# Substitutions in a nanobody against human HMCES

Target, the abasic site processing protein HMCES: CGRTSCHLPRDVLTRACAYQDRRGQQRLPEWRDPDKYCPSYNKSPQSNSPVLLSRLHFEKDADSSERIIAPMRWGLVPSWFKESDPSKLQFNTTNCRSDTVMEKRSFKVPLGKGRRCVVLADGFYEWQRCQGTNQRQPYFIYFPQIKTEKSGSIGAADSPENWEKVWDNWRLLTMAGIFDCWEPPEGGDVLYSYTIITVDSCKGLSDIHHRMPAILDGEEAVSKWLDFGEVSTQEALKLIHPTENITFHAVSSVVNNSRNNTPECLAPV

Starting nanobody, numbered sequentially rather than by an antibody scheme: EVQLVESGGRLVRTGGSLRLSCAASGLTFSSYAMGWFRQAPGKEREVVAAISRSGGSTWHADFVKGRFTISRDNAKNTVYLQMNSLKPEDTAVYYCAASFGYHLTEDEYDYWGQGTQVTVSS

Predicted starting complex, target first:
Amino acid sequence: CGRTSCHLPRDVLTRACAYQDRRGQQRLPEWRDPDKYCPSYNKSPQSNSPVLLSRLHFEKDADSSERIIAPMRWGLVPSWFKESDPSKLQFNTTNCRSDTVMEKRSFKVPLGKGRRCVVLADGFYEWQRCQGTNQRQPYFIYFPQIKTEKSGSIGAADSPENWEKVWDNWRLLTMAGIFDCWEPPEGGDVLYSYTIITVDSCKGLSDIHHRMPAILDGEEAVSKWLDFGEVSTQEALKLIHPTENITFHAVSSVVNNSRNNTPECLAPV
Amino acid sequence: EVQLVESGGRLVRTGGSLRLSCAASGLTFSSYAMGWFRQAPGKEREVVAAISRSGGSTWHADFVKGRFTISRDNAKNTVYLQMNSLKPEDTAVYYCAASFGYHLTEDEYDYWGQGTQVTVSS
């Protein structure tokens, strides 16, 4: 998984993240660094995307079931990294394989500190290798959405009215992530960065690509993954598995260029 | 300065019972998961039991399951280990430890007590 869409304005995104705390109270996540949120239909590694994490990471007295939402850099920068420029990291931390997470120091160490996060997106893109050509067909992959007579079509989101019909009640994709905190050696703000955990693809996606992000399907899974105060690392890792509750459609090659940030990136072809 | 002070270790007979206490200071106790570990002479230290921040989740090693119970009182900044049906094999120094997240491995625990000796005679 190396490309996502996360294009919702901050207020729409925040409402889509409404949740219940451990006492059953409805809440919205509290933002940190909201000015770093850069919505786009076409997010790539090294860009910032919003993640959920437990309030306990920031406040020692906090209820660990309360959620913070914050933009973080895609591509985990380990806390022990010594160079001044994160782009010089010698290995790829965009994704973390679930089968080796406890063997890789870059992921094992932050996971042991409870640094679990939920990576938010409209959905993700994958490229299918077409037999007999070097061409690759991009697909947009996302949770099945509840359809009503009021529901708009993704390809018809050309006007404000059509956009609202599609996106106002969009169910965000929730992917399991690990984050770390890096203090630049030259000083400055702490860098928060994440990796997306991957698993073998479910049967429904296996013709597109052999790997998929670890998707947390439903509030129970999201809550358990986030709550490092009550859910051990060992118990949390049991949430990491493929899901068949996923849908997709083919999109045009516009998405191939990561500088293209238009609704056409995710429109069905 | 964070301090964890164990108490209650003593000599008991096989089949006896004992309650260990660990008083914590210098930290916000309710923010930490707690664990009990033990180390017998010539052996590696091993996790005995662990409890989440709120006390809502507990874990016990198989070799003590049904005999030992971890609990905590956040108002008193204290974690306990109730030890029943003691065996000579339970003879060890028992340590309490604190971790910011809920973990079952000793590498993840940041603060440690000095230990309290439990000796189980035949």

All structures and changes in binding here are predictions, not measurements.

1. Problem: Would S99D, F100W and E108A strengthen the starting binder's grip on the target?

Solution: No, the predicted grip probably weakens, and the starting design stays. All three sit in the binder's CDR3 loop, where S99 has no steady partner, F100 rests against target L56, K60 and F228, and E108 lies against target G112. The variant cannot be placed reliably on the target, so contacts do not reveal which substitution is responsible.

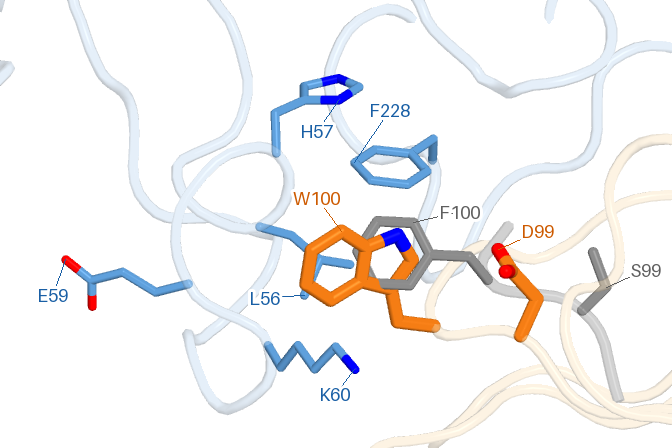
F100W and S99D are shown with target L56, K60 and F228, with old side chains gray, new ones orange and target residues blue. Here and below, any dashes link polar atoms that lie close in one sampled model; the description keeps to bonds found in a majority of the models.

2. Problem: Is binding lower or higher after S57T and E108A?

Solution: Far lower, by prediction, so neither is kept. Binder S57, in CDR2, hydrogen-bonds to the backbone of target E230. Threonine adds a methyl group that might crowd this spot, while alanine shortens the side chain beside target G112. With no dependable model of the new complex, the cause stays uncertain.

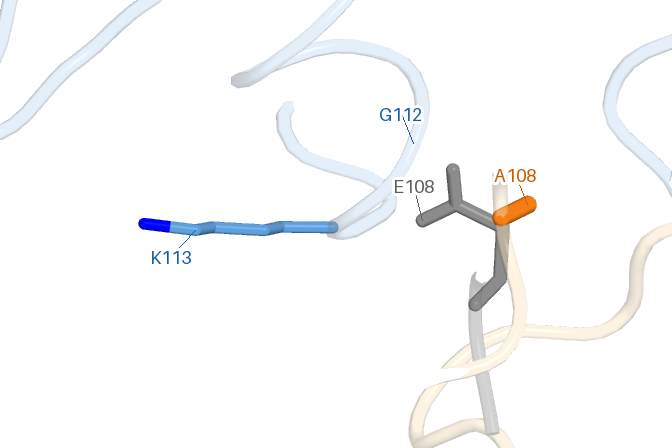
E108A is shown with target G112 and K113.

3. Problem: Could R53D and S57R cost the binder some of its grip?

Solution: Yes, the modelled grip loosens greatly, and both are dropped. Binder R53, in CDR2, lies against target L56 and G229 and hydrogen-bonds to the backbone of target A62. A short, negative aspartate is unlikely to do the same, and arginine at 57 replaces the small hydroxyl that bonds to target E230. Either could matter, but the variant's placement is too uncertain to tell.

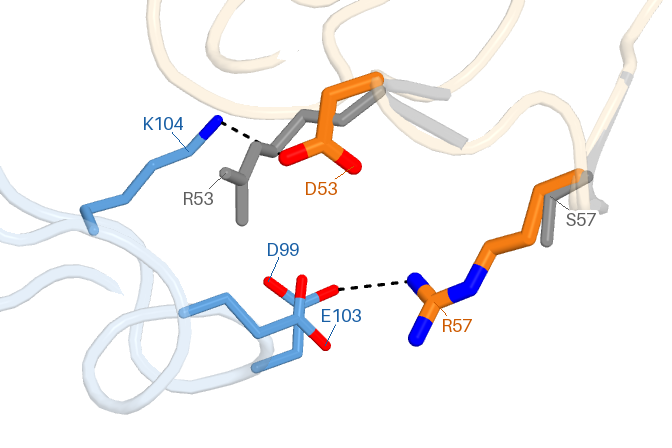
R53D and S57R are shown with target D99, E103 and K104, with the old binder laid onto the new pose.

4. Problem: What happens to binding in the G56A, Y102T, H103T variant?

Solution: It is predicted to fall sharply, so the starting design remains. Binder G56 only grazes target E230. In CDR3, however, Y102 pairs its backbone with that of target F228 and covers target E230, V231 and S232, while H103 hydrogen-bonds to the backbone of target G112. Trading both rings for small threonines plausibly removes useful surface, though no reliable structure confirms this.

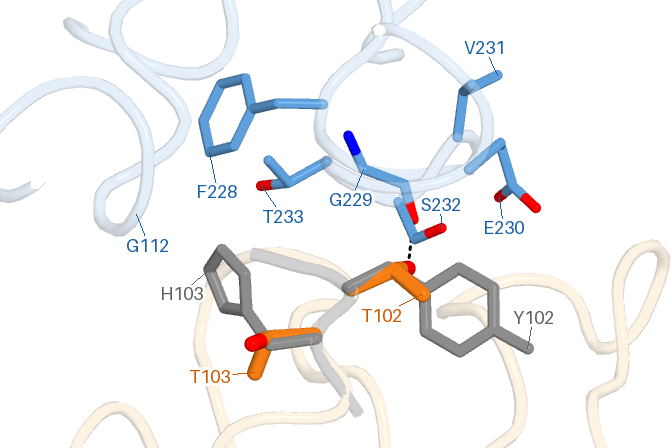
Y102T and H103T are shown with target G112 and F228 through T233.

5. Problem: Would S30N, S99N, T105E and E108A strengthen the binder's hold?

Solution: Yes, predicted binding strengthens greatly, making this the best design so far. Three previously idle binder positions now reach the target: N99 hydrogen-bonds to the backbone of target G112, E105 forms a salt bridge with target K108, and N30, in CDR1, brushes target D61. A108 still lies against target G112. Binder Y102 and H103 gain hydrogen bonds to target T233, while S57 and H103 lose their earlier ones and F100 leaves target K60. N99's amide plausibly suits the backbone of this target helix, but no substitution can be credited alone.

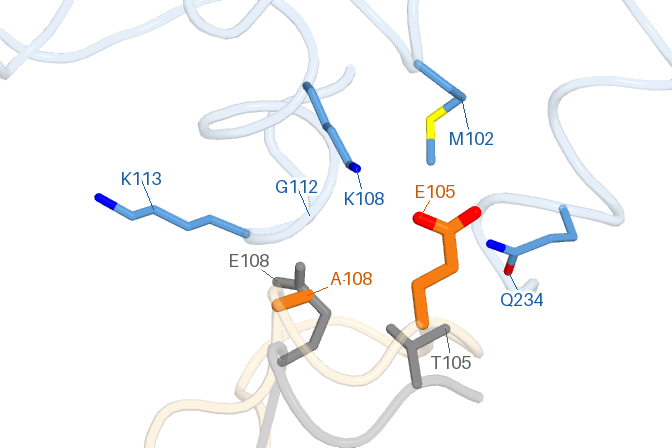
E108A and T105E are shown with target K108, G112 and Q234.

6. Problem: Is binding lower or higher after N30S, F100S and E105D?

Solution: Much lower in the prediction, so the round 5 design stays. Binder F100 nestles against the hydrophobic target residues L56 and F228, whereas serine only skims target K113 and F228. D105 loses the salt bridge, and binder S31 and R53 lose hydrogen bonds to the target backbone. New bonds, including one from S30 to target D61, do not compensate. Losing the ring's hydrophobic contact is a likely cause, though it is not isolated.

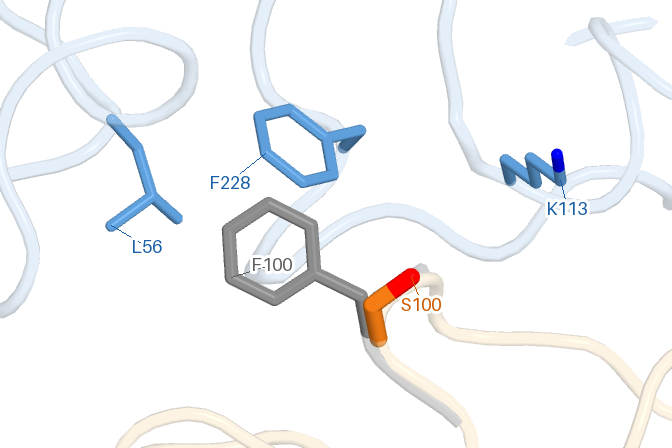
F100S is shown with target L56, K113 and F228.

7. Problem: Could W59H and F100Y loosen the binder's grip?

Solution: No, the computed grip stays about as before, and neither is kept. Binder position 59, in CDR2, makes no lasting contact with either side chain. Y100 retains the contacts with target L56 and F228, reaches target K60 and hydrogen-bonds to the L56 backbone. Keeping the ring seems sufficient here, with no evident benefit from the added hydroxyl.

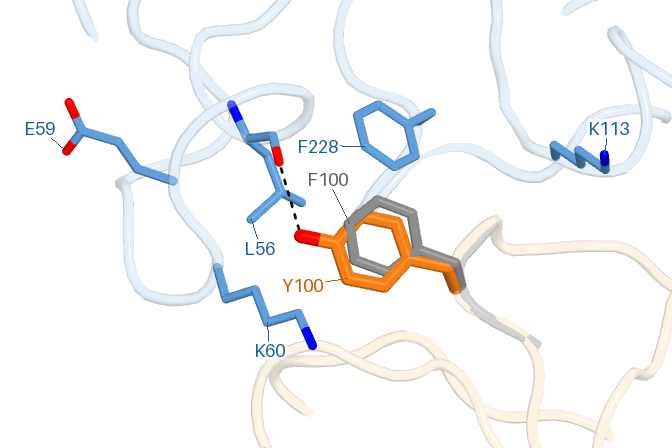
F100Y is shown with target L56, K60 and F228.

8. Problem: What happens to binding with E105D and E106S?

Solution: It is expected to go up, and both CDR3 substitutions carry forward. The shorter D105 gives up the salt bridge to target K108 and only brushes target M102 and Q234, while binder H103 loses its hydrogen bond to target T233. Binder position 106 has no steady partner before or after. The contacts do not explain this gain.

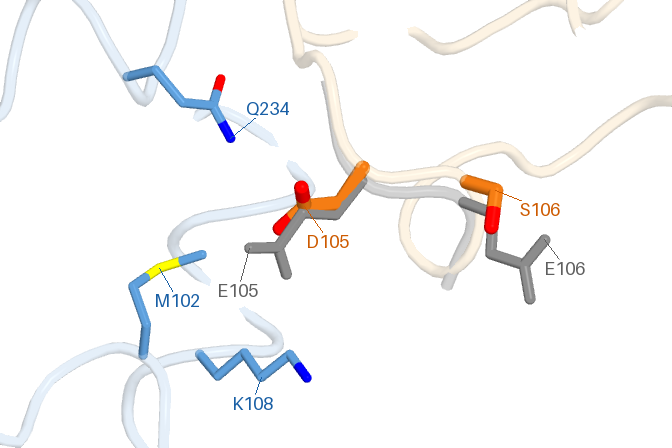
E105D and E106S are shown with target M102, K108 and Q234.

9. Problem: Would N30S and G101A strengthen how the binder grips the target?

Solution: Yes, modelled binding strengthens, and this becomes the best design so far. Binder G101 makes only glancing contact with target G112, K113, G114 and F228, whereas A101 settles against K113 and F228. Its methyl group may fill a small gap or stiffen CDR3. Restoring S30 removes a faint contact with target D61, so alanine is the likelier contributor, although the two are not separated.

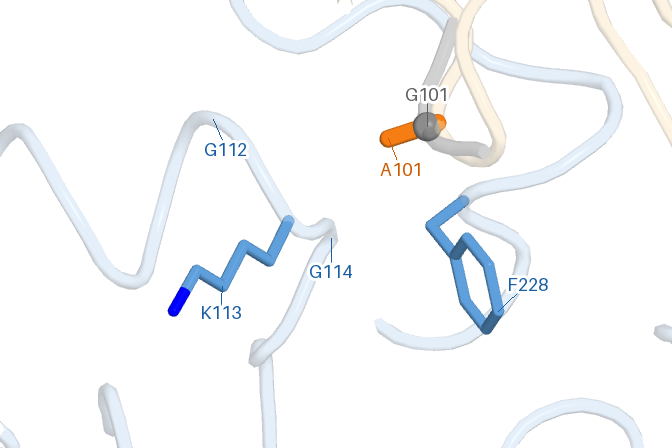
G101A is shown with target G112, K113, G114 and F228.

10. Problem: Is binding lower or higher after F100Y and D105E?

Solution: Neither; it is predicted to be essentially the same, and both are set aside. Y100 keeps the ring's contacts and again bonds to the backbone of target L56. E105 regains the salt bridge to target K108, and binder H103 regains its bond to target T233. Such polar contacts may only repay the cost of displacing water.

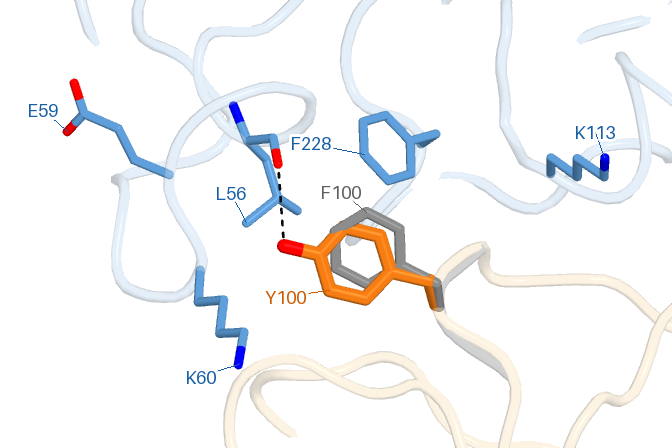
F100Y is shown with target L56, K113 and F228.

11. Problem: Could S30R cost the binder some of its hold?

Solution: No, the predicted hold is about unchanged, and S30 stays. Serine has no steady partner here, while the long, positive arginine forms a salt bridge with D61 in a target loop. The attraction may be offset by the cost of immobilizing a flexible, well-hydrated side chain.

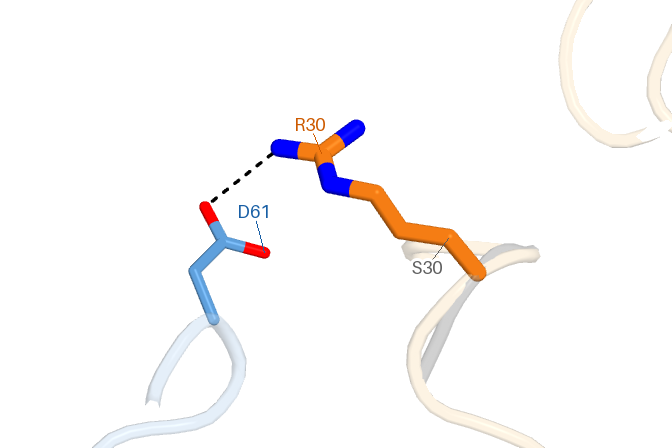
S30R is shown with target D61.

12. Problem: What happens to binding in the S30G, F100Y, S106E variant?

Solution: It is expected to stay put, so none is adopted. Binder positions 30 and 106 still lack steady contacts, and Y100 again adds a backbone bond to target L56 and contact with target K60. Glutamate returns to 106 with no evident penalty, which cautions against crediting round 8 to E106S alone.

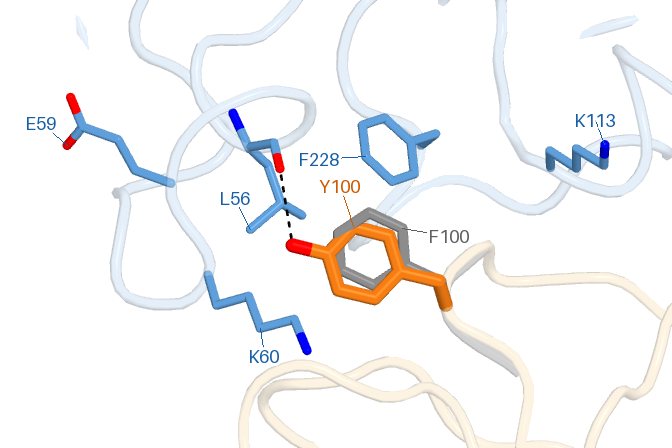
F100Y is shown with target L56, E59, K60 and F228.

13. Problem: Would F100M and H103N tighten the binder's grip?

Solution: No, computed binding stays roughly where it was, and neither is kept. M100 gives up the ring's close fit against target L56 and F228, only grazing target F228 and G229. N103 trades packing against target G112 and T233 for hydrogen bonds to target T233 and Q234. Binder S31 loses its bond to target K60, but S30, S31 and R53 all gain polar contacts with target D61. These gains may balance the lost packing.

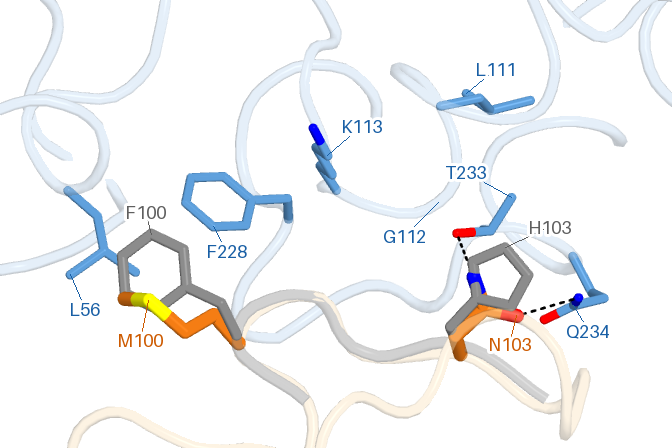
H103N and F100M are shown with target L56, F228, T233 and Q234.

14. Problem: Is binding lower or higher after D105E alone?

Solution: Neither; the prediction is essentially the same, and D105 stays. One extra methylene lets the carboxylate reach target K108, and binder H103 again hydrogen-bonds to target T233. Binder D107 already pairs with that lysine in the best design so far, so a second acidic partner may add little.

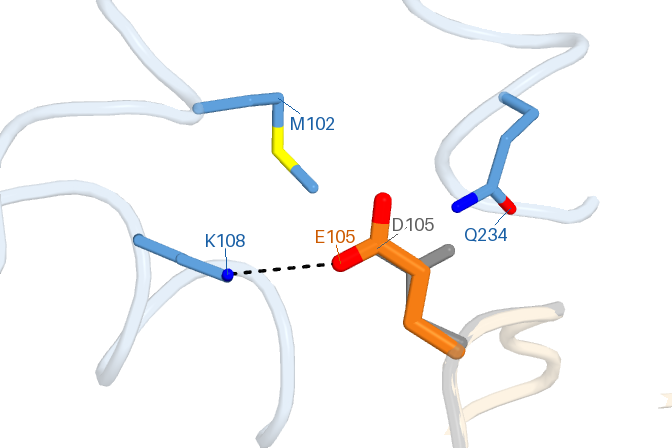
D105E is shown with target M102, K108 and Q234.

The best design overall comes from round 9. It carries S99N, G101A, T105D, E106S and E108A, all in CDR3, and is predicted to bind far better than the start.

Final nanobody: EVQLVESGGRLVRTGGSLRLSCAASGLTFSSYAMGWFRQAPGKEREVVAAISRSGGSTWHADFVKGRFTISRDNAKNTVYLQMNSLKPEDTAVYYCAANFAYHLDSDAYDYWGQGTQVTVSS

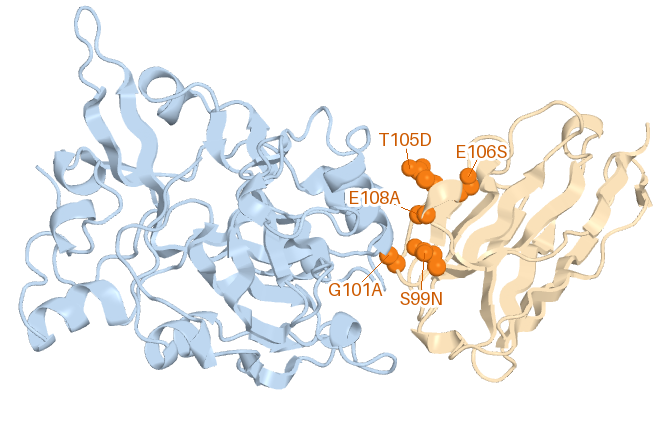
The whole final complex is shown with the target pale blue, the binder pale orange and side chains that differ from the start as orange spheres.

The predictions favor a binder that holds the target's F228 to Q234 stretch with both CDR2 and CDR3. In CDR2, the small hydroxyls of S52 and S54 bond to target E230, and the long R53 spans target L56, A62 and G229. In CDR3, they favor phenylalanine or tyrosine at 100 against target L56 and F228, a small alanine at 101, the ring of Y102 along target E230 to S232, and H103 and L104 against target T233 and Q234. The amide of binder N99 and the small A108 meet target G112, while the acidic D107 pairs with target K108.

The predictions disfavor variants with serine at binder position 100, threonines at 102 and 103, or R53D, S57R or S57T, although each appears only alongside other substitutions. Methionine at 100 is tolerated together with asparagine at 103. Extra salt bridges from binder positions 30 or 105 bring no predicted gain to the final design.